# A nanobody against an Actinomycetes acyl carrier protein

The target was an acyl carrier protein from Actinomycetes, possibly one domain of a larger chain.

Target sequence: MSTEPTEAPARDEVESTVHRLLAEILYVEPEEVDLETGFIDLGLDSILAVEYVAQLKSELGVSETIEELHDLGTPRALVDHILAESAAA

Starting nanobody (VHH): QVQLQESGGGLVQPGGSLRLSCAASGSTISGQRAGWYRQAPGKQREPVAISADGREARYAEPVKGRFTISRDNAQNKVYLQMNSLKPEDTAVYYCWLFRFKTSERSWGQGTQVTVSS

Backbone model:
Amino acid sequence: MSTEPTEAPARDEVESTVHRLLAEILYVEPEEVDLETGFIDLGLDSILAVEYVAQLKSELGVSETIEELHDLGTPRALVDHILAESAAA
Amino acid sequence: QVQLQESGGGLVQPGGSLRLSCAASGSTISGQRAGWYRQAPGKQREPVAISADGREARYAEPVKGRFTISRDNAQNKVYLQMNSLKPEDTAVYYCWLFRFKTSERSWGQGTQVTVSS
Repeated sequence: MSTEPTEAPARDEVESTVHRLLAEILYVEPEEVDLETGFIDLGLDSILAVEYVAQLKSELGVSETIEELHDLGTPRALVDHILAESAAA
Repeated sequence: QVQLQESGGGLVQPGGSLRLSCAASGSTISGQRAGWYRQAPGKQREPVAISADGREARYAEPVKGRFTISRDNAQNKVYLQMNSLKPEDTAVYYCWLFRFKTSERSWGQGTQVTVSS
């Protein structure tokens, strides 16, 4: 957890934030959201997706587009992508 | 098994108002996310409004301030009040219900709204 030499966020911090924001946007409790369930199956329509992307940018500084969310498919893939981008930076 | 029946569409002049109704059967709307989509000729279906119990409603930007979604859980109905209608609002309006636990989205057959002089 604390062994990285950079200011990059830890996996559990990114995962927790992605998870919490998604539950808030979907109007459900966090324990109801499975990170392996696809965004379409979670009911993340475009109105909600716009808000979700904005909150991800606000809290994590990422610039994912709605199209990129759909391409990634799941919250797990989104977490992995965010971590990969931060490591490359 | 879930059935959604829209009503209240029609022809209206610009600046006019319509109230759409959606009657649900086969599932309660209580505790469920429900809303409206629309599809104009030659365009993809787009969201209009979202209602969730106990939460602030959400609206697509083109309709904010003009449309109001509401629900009556006791009558198992969802409504869309459409004010200050514009020709751009011409579309088939679809009610939907999303059951989160089963990831099921159900659609009505749609009701036509035409805004024209």

The site spanned helices and loops between target Glu24 and Glu51, mixing acidic side chains with hydrophobic ones such as Tyr27, Leu42, Ile47 and Leu48. All complexes were computed models, and all binding outcomes were predictions rather than measurements.

Numbering is sequential along each chain and follows no antibody scheme. Every substitution was made in the binder, starting from the best design so far, called the template.

## The CDR loops around target Tyr27 and Gly43

Trial 1 made Arg55Tyr and Tyr59Val in CDR2, where Arg55 lay against target Tyr27 and Tyr59 grazed target Ile47. The variant, modelled with the target, was seemingly a weaker binder. Both contacts persisted, leaving the decline unexplained.

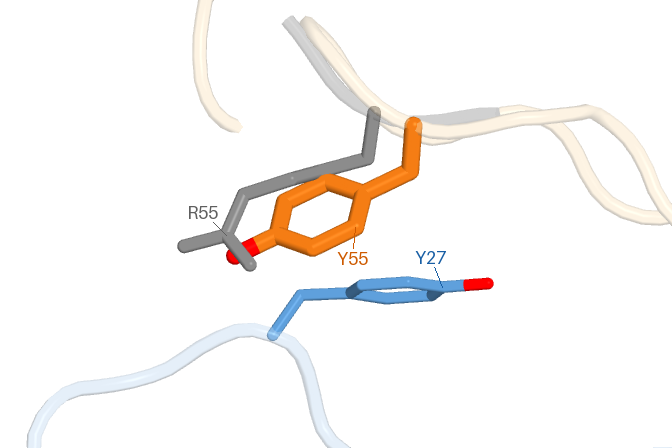
Arg55Tyr beside target Tyr27, with the old side chain gray, the new one orange and the target blue. These views use one predicted model apiece and draw its polar contacts as dashes; the text follows the consensus of the predictions, so the two can differ.

Trial 2 paired Arg33Phe with Phe98Tyr. Arg33 in CDR1 hydrogen-bonded to the target backbone at Leu26 and Gly43 and touched Leu48; Phe98 in CDR3 covered target Leu42 and Gly43. With these engineered in, the target was predicted to find a far looser partner. No reliable pose emerged, perhaps because phenylalanine cannot replace arginine's hydrogen bonds.

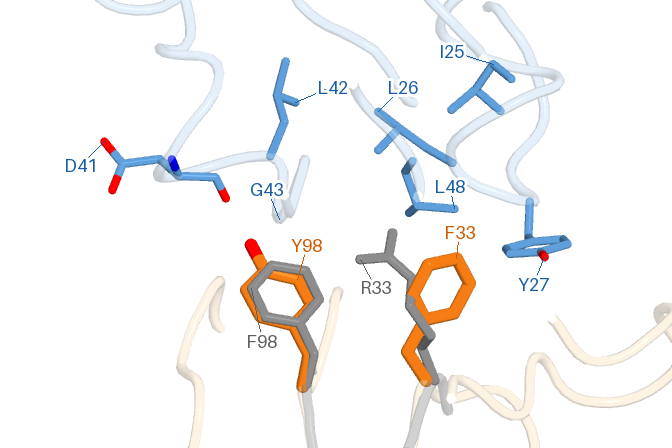
Arg33Phe and Phe98Tyr, overlaid on the template's pose near target Leu26, Leu42 and Gly43.

Trial 3 made Ala52Gln and Ser103Ile. Ala52 touched target Tyr27, while Ser103 met target Asp41 and hydrogen-bonded to its backbone. Here the pair raised predicted binding and entered the template. Both positions kept their partners, though Ile103 lacked the hydrogen bond. Binder Arg55 gained a bond to target Ile25's backbone and binder Pro47 reached target Asp45, while binder Arg33 left target Leu48. A better overall fit may have outweighed the losses.

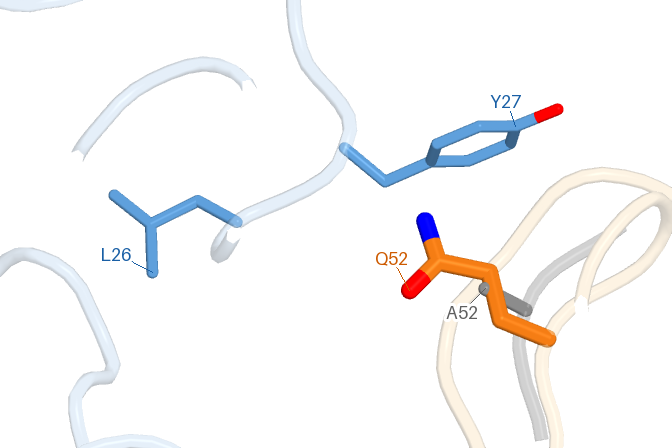
Ala52Gln beside target Leu26 and Tyr27.

## Target Glu51 and the hydrophobic patch

Trial 4 combined Gln32Arg, at a position without lasting contact, and Arg58Lys, at a salt bridge to target Glu51. In the modelled complex, the variant seemed a weaker binder. Arg32 stayed unengaged, Lys58 kept the bridge and added target Leu48, and binder Gln52 bonded to target Leu26's backbone. These contacts did not explain the loss.

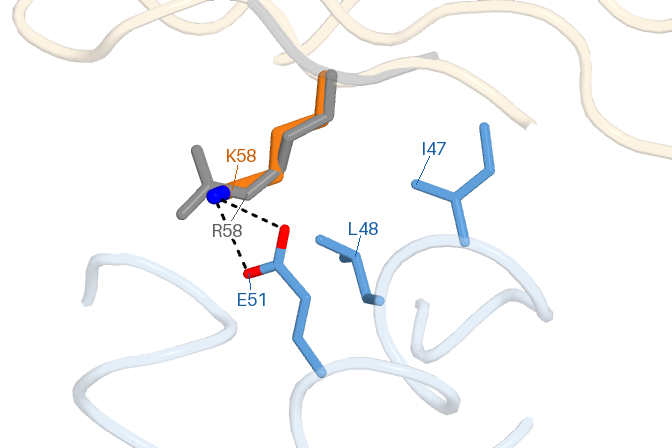
Arg58Lys beside target Ile47, Leu48 and Glu51.

Trial 5 joined Arg58Lys, at the same bridge, with Arg105Gln, where arginine brushed target Ile40. So engineered, the binder was expected to be a far looser partner. Its placement was uncertain; removing a positive charge may have reduced attraction to this acidic target.

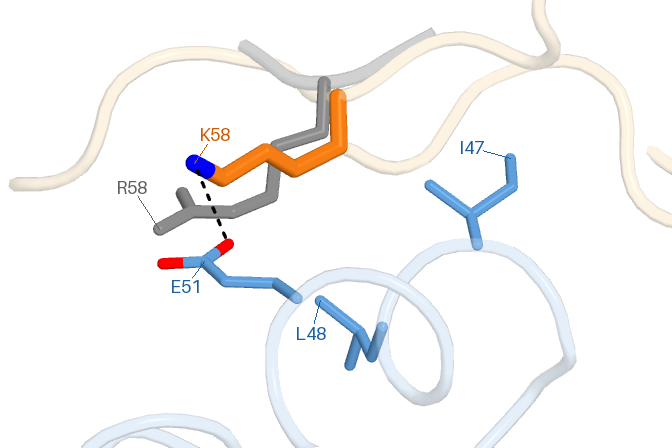
Arg58Lys with target Ile47, Leu48 and Glu51.

Trial 6 made Gln52Trp and Phe100Ile. Gln52 rested on target Tyr27, and Phe100 on target Leu26, Val28, Glu32 and Leu42. Here the substitutions raised predicted binding and were carried forward. Trp52 touched target Tyr27 and Leu48 and hydrogen-bonded to the backbone of Leu26. Ile100 gave up only target Leu26, and binder Lys101 reached target Glu32. Tryptophan's broad ring and hydrogen-bond donor plausibly suited this patch, although neither change was tested alone.

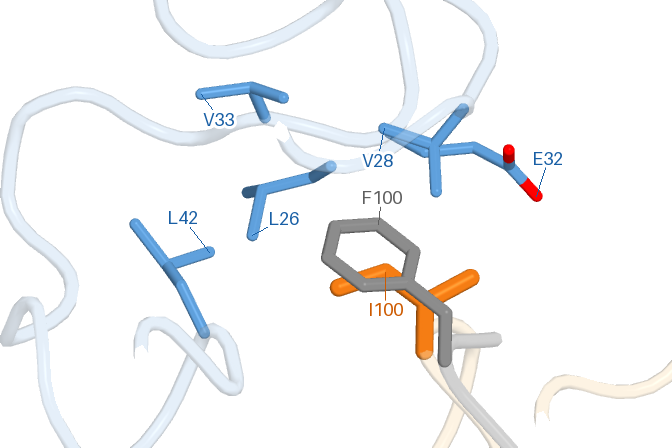
Phe100Ile among target Leu26, Val28, Glu32 and Leu42.

Trial 7 made Trp52Ala at that patch and Ile103Gly, where isoleucine leaned on target Asp41. Modelled with the target, the variant appeared a much weaker binder. It had no dependable pose, probably because two loops lost packing surface together.

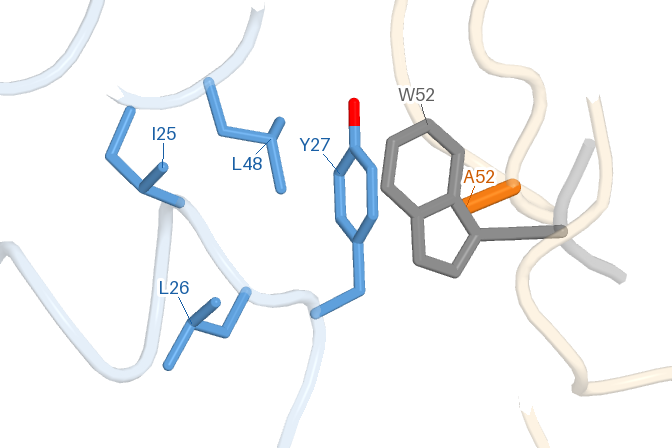
Trp52Ala near target Leu26, Tyr27 and Leu48.

Trial 8 paired Asp53Arg, where aspartate skimmed target Tyr27, with Arg58Lys at the bridge to target Glu51. With both built in, the target was predicted to find a much looser partner. Both contacts survived and offered no explanation, but extra positive charge evidently did not guarantee improvement.

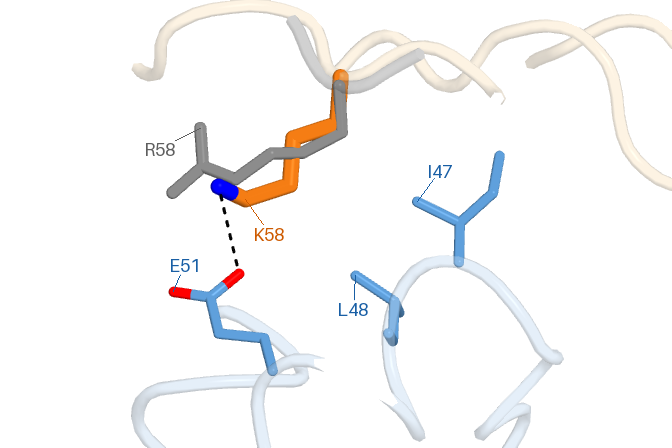
Arg58Lys near target Ile47, Leu48 and Glu51.

## The interface rim and the target backbone

Trial 9 introduced Gln32Lys, Ala57Pro and Thr102Ile, all at positions lacking stable target contact. Here the trio raised computed binding and became part of the template. The new residues made no lasting contact either. Elsewhere, binder Arg33 bonded to target Leu42's backbone, and binder Tyr37 and Phe98 reached target Asp45 and Asp41, respectively. Binder Phe98, Ile100 and Lys101 lost target Gly43, Leu42 and Glu32, respectively. The benefit was presumably indirect, perhaps through loop shape.

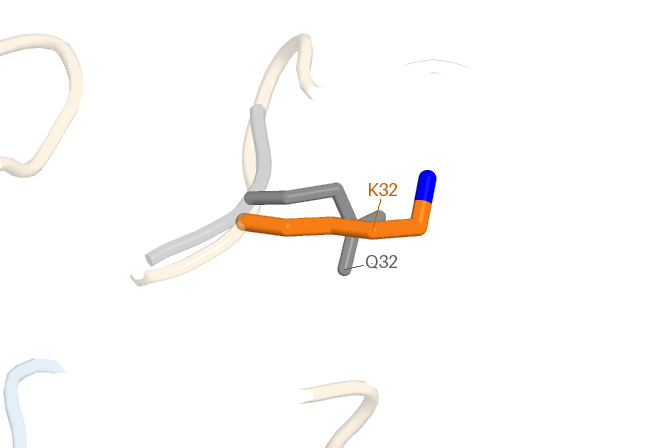
Gln32Lys, with no target residue close enough to draw.

Trial 10 made Arg55Tyr, Ile100Asn and Arg105His. Arg55 hydrogen-bonded to the target backbone at Glu24 and Ile25 and touched Tyr27. Ile100 met target Val28 and Glu32, and Arg105 bonded to target Gly43's backbone. The modelled variant was seemingly a far weaker binder. No convincing pose formed, possibly because it lost two long hydrogen-bond donors and a hydrophobic contact.

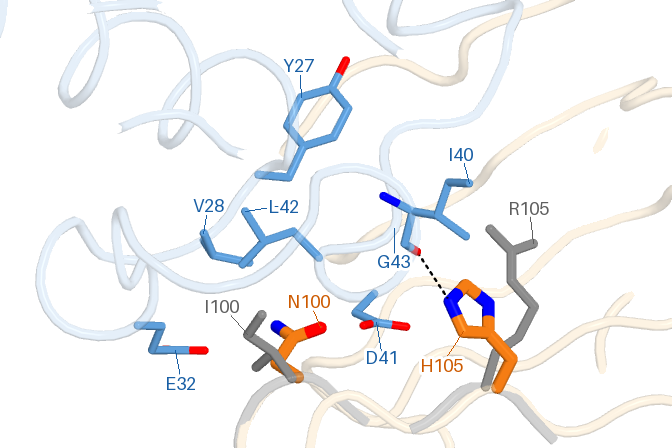
Ile100Asn and Arg105His near target Val28, Glu32 and Gly43.

Trial 11 combined Trp52Ala and Arg58Lys. Trp52 engaged target Leu26, Tyr27 and Leu48, and Arg58 target Ile47 and Glu51. Engineered this way, the binder was predicted to be a far looser partner. Lys58 preserved arginine's contacts, but Ala52 kept only target Tyr27. Binder Gly54 and Arg55 lost hydrogen bonds to target Tyr27 and Ile25, while binder Arg33 and Phe98 shifted contacts. Removing the ring may have loosened CDR2, though lysine could have contributed.

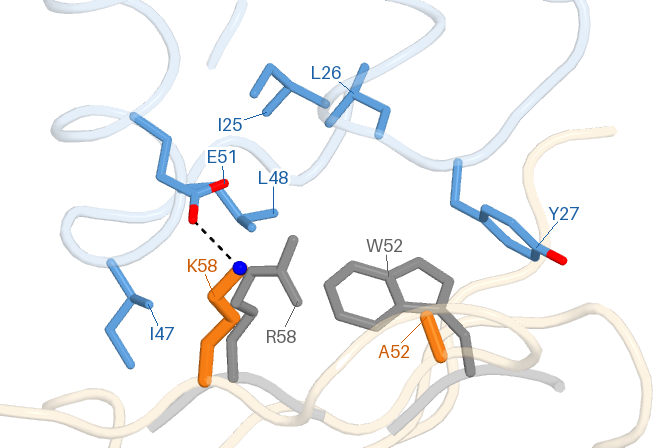
Arg58Lys and Trp52Ala near target Tyr27, Leu48 and Glu51.

Trial 12 made Arg33Ile and Arg55Glu. Arg33 bonded to the target backbone at Leu42 and Gly43 and touched Leu48; Arg55 bonded to it at Glu24 and Ile25. Here the pair sharply lowered predicted binding. The pose was unresolved. Neither new side chain donates hydrogen bonds, and the acidic surface may have repelled glutamate.

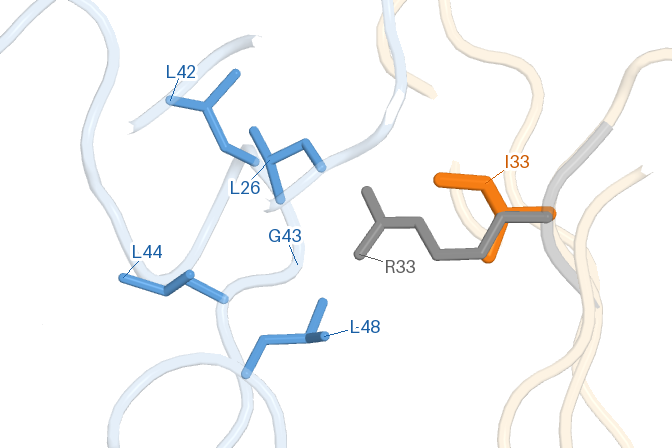
Arg33Ile, overlaid on the template's pose near target Leu42, Gly43 and Leu48.

Trial 13 made Arg33His and Trp52Leu, replacing residues that each held the target's backbone and its Leu48. In complex with the target, the modelled variant seemed a much weaker binder. It could not be placed reliably. Histidine probably lacked arginine's reach, and leucine tryptophan's breadth and donor.

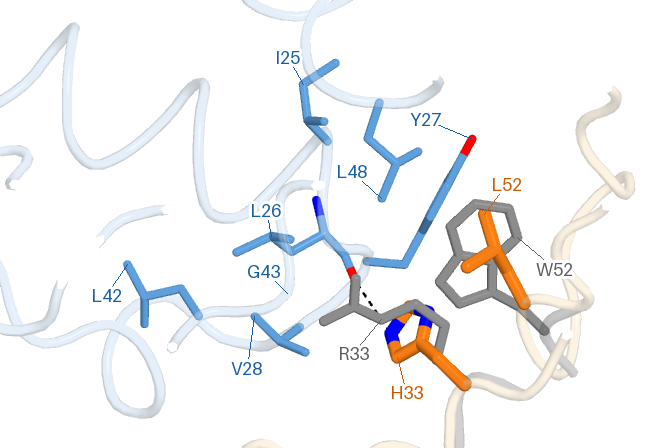
Arg33His and Trp52Leu near target Leu26, Tyr27, Gly43 and Leu48.

## The faces around target Asp41 and Ile47

Trial 14 combined Arg33Ile, Ile50Gly and Ile100Pro. Arg33 held the target backbone, Ile50 covered target Ile47 and Leu48, and Ile100 met target Val28 and Glu32. With these installed, the target was expected to find a far looser partner. No trustworthy pose resulted; lost hydrogen bonds, lost packing and distorted loops were all plausible causes.

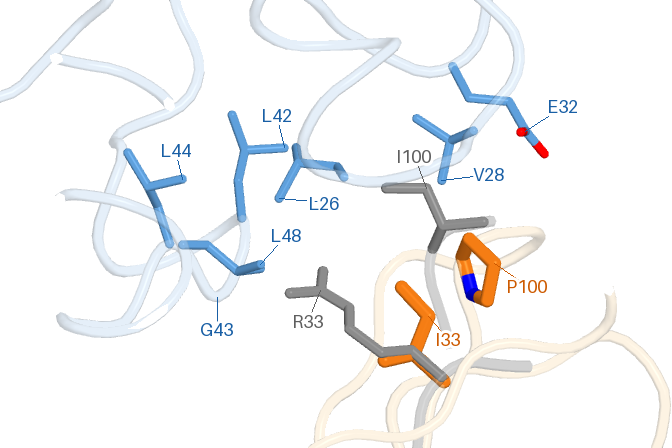
Arg33Ile and Ile100Pro, overlaid on the template's pose near target Val28, Glu32 and Gly43.

Trial 15 made Trp96Arg and Ile103Lys. Trp96 grazed target Asp45, and Ile103 rested on target Asp41. Here the substitutions lowered computed binding. Neither new side chain settled against the target, despite the nearby acids. Binder Arg33 traded its bond to target Leu42 for a salt bridge to target Asp45. Binder Tyr37 lost target Asp45, and CDR3 packing moved from target Asp41 toward Leu42 and Gly43. The hydrophobic originals may have helped position the loop.

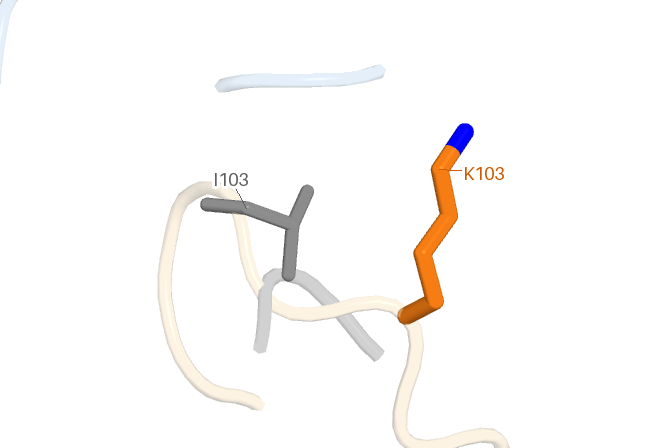
Ile103Lys, with the template overlaid on the new pose and no target residue close enough to draw.

Trial 16 made Ile50Leu, Phe98Tyr and Ile100Val. The originals touched, respectively, target Ile47 and Leu48, Asp41 and Leu42, and Val28 and Glu32. The variant, as modelled, was seemingly a weaker binder. Leu50 and Val100 kept their partners, and Tyr98 hydrogen-bonded to the target backbone at Asp41 and Leu42. Binder Arg33 lost its bond to target Leu42, while binder Tyr37 and Arg105 rearranged their contacts. Tyrosine may have competed with arginine for the backbone.

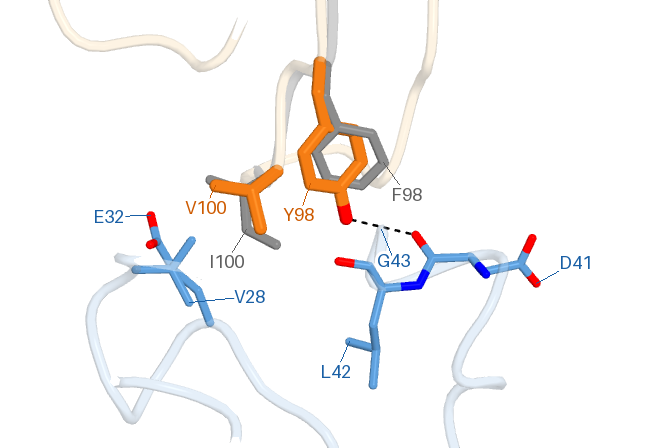
Phe98Tyr and Ile100Val near target Val28, Glu32, Asp41 and Leu42.

## The whole interface

The best design came from trial 9 and carried Gln32Lys, Ala52Trp, Ala57Pro, Phe100Ile, Thr102Ile and Ser103Ile. It was predicted to bind far better than the start, with a confidently modelled interface.

Final sequence: QVQLQESGGGLVQPGGSLRLSCAASGSTISGKRAGWYRQAPGKQREPVAISWDGREPRYAEPVKGRFTISRDNAQNKVYLQMNSLKPEDTAVYYCWLFRIKIIERSWGQGTQVTVSS

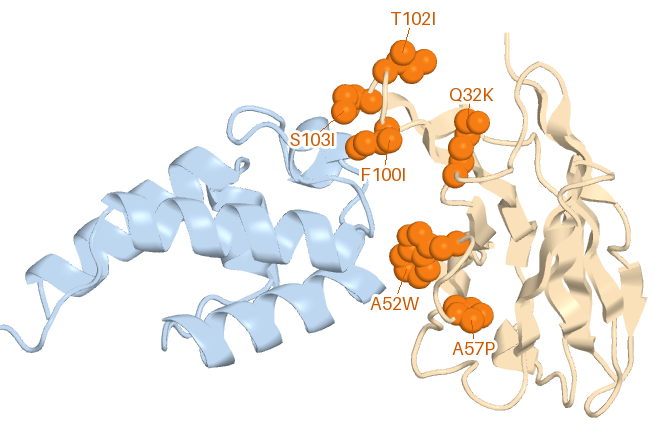
The final complex, with the target pale blue, the binder pale orange and side chains differing from the start as orange spheres.

The predictions favored hydrogen bonds to the target's backbone, supported by hydrophobic packing. Binder Arg33, Arg55 and Arg105 supplied long donors, and Trp52 combined a donor with a broad ring against target Tyr27 and Leu48. Nonpolar side chains suited binder positions 50, 98, 100 and 103, while binder Arg58 paired with target Glu51 and framework Tyr37, Pro47 and Ala60 lined target Asp45 and Ile47.

The predictions disfavored every variant that replaced binder Arg33 or Arg55, shrank Trp52 or put lysine at position 58. Extra positive charge or new hydrogen bonds did not reliably help. Because substitutions always came in groups, each single-position preference remained an inference.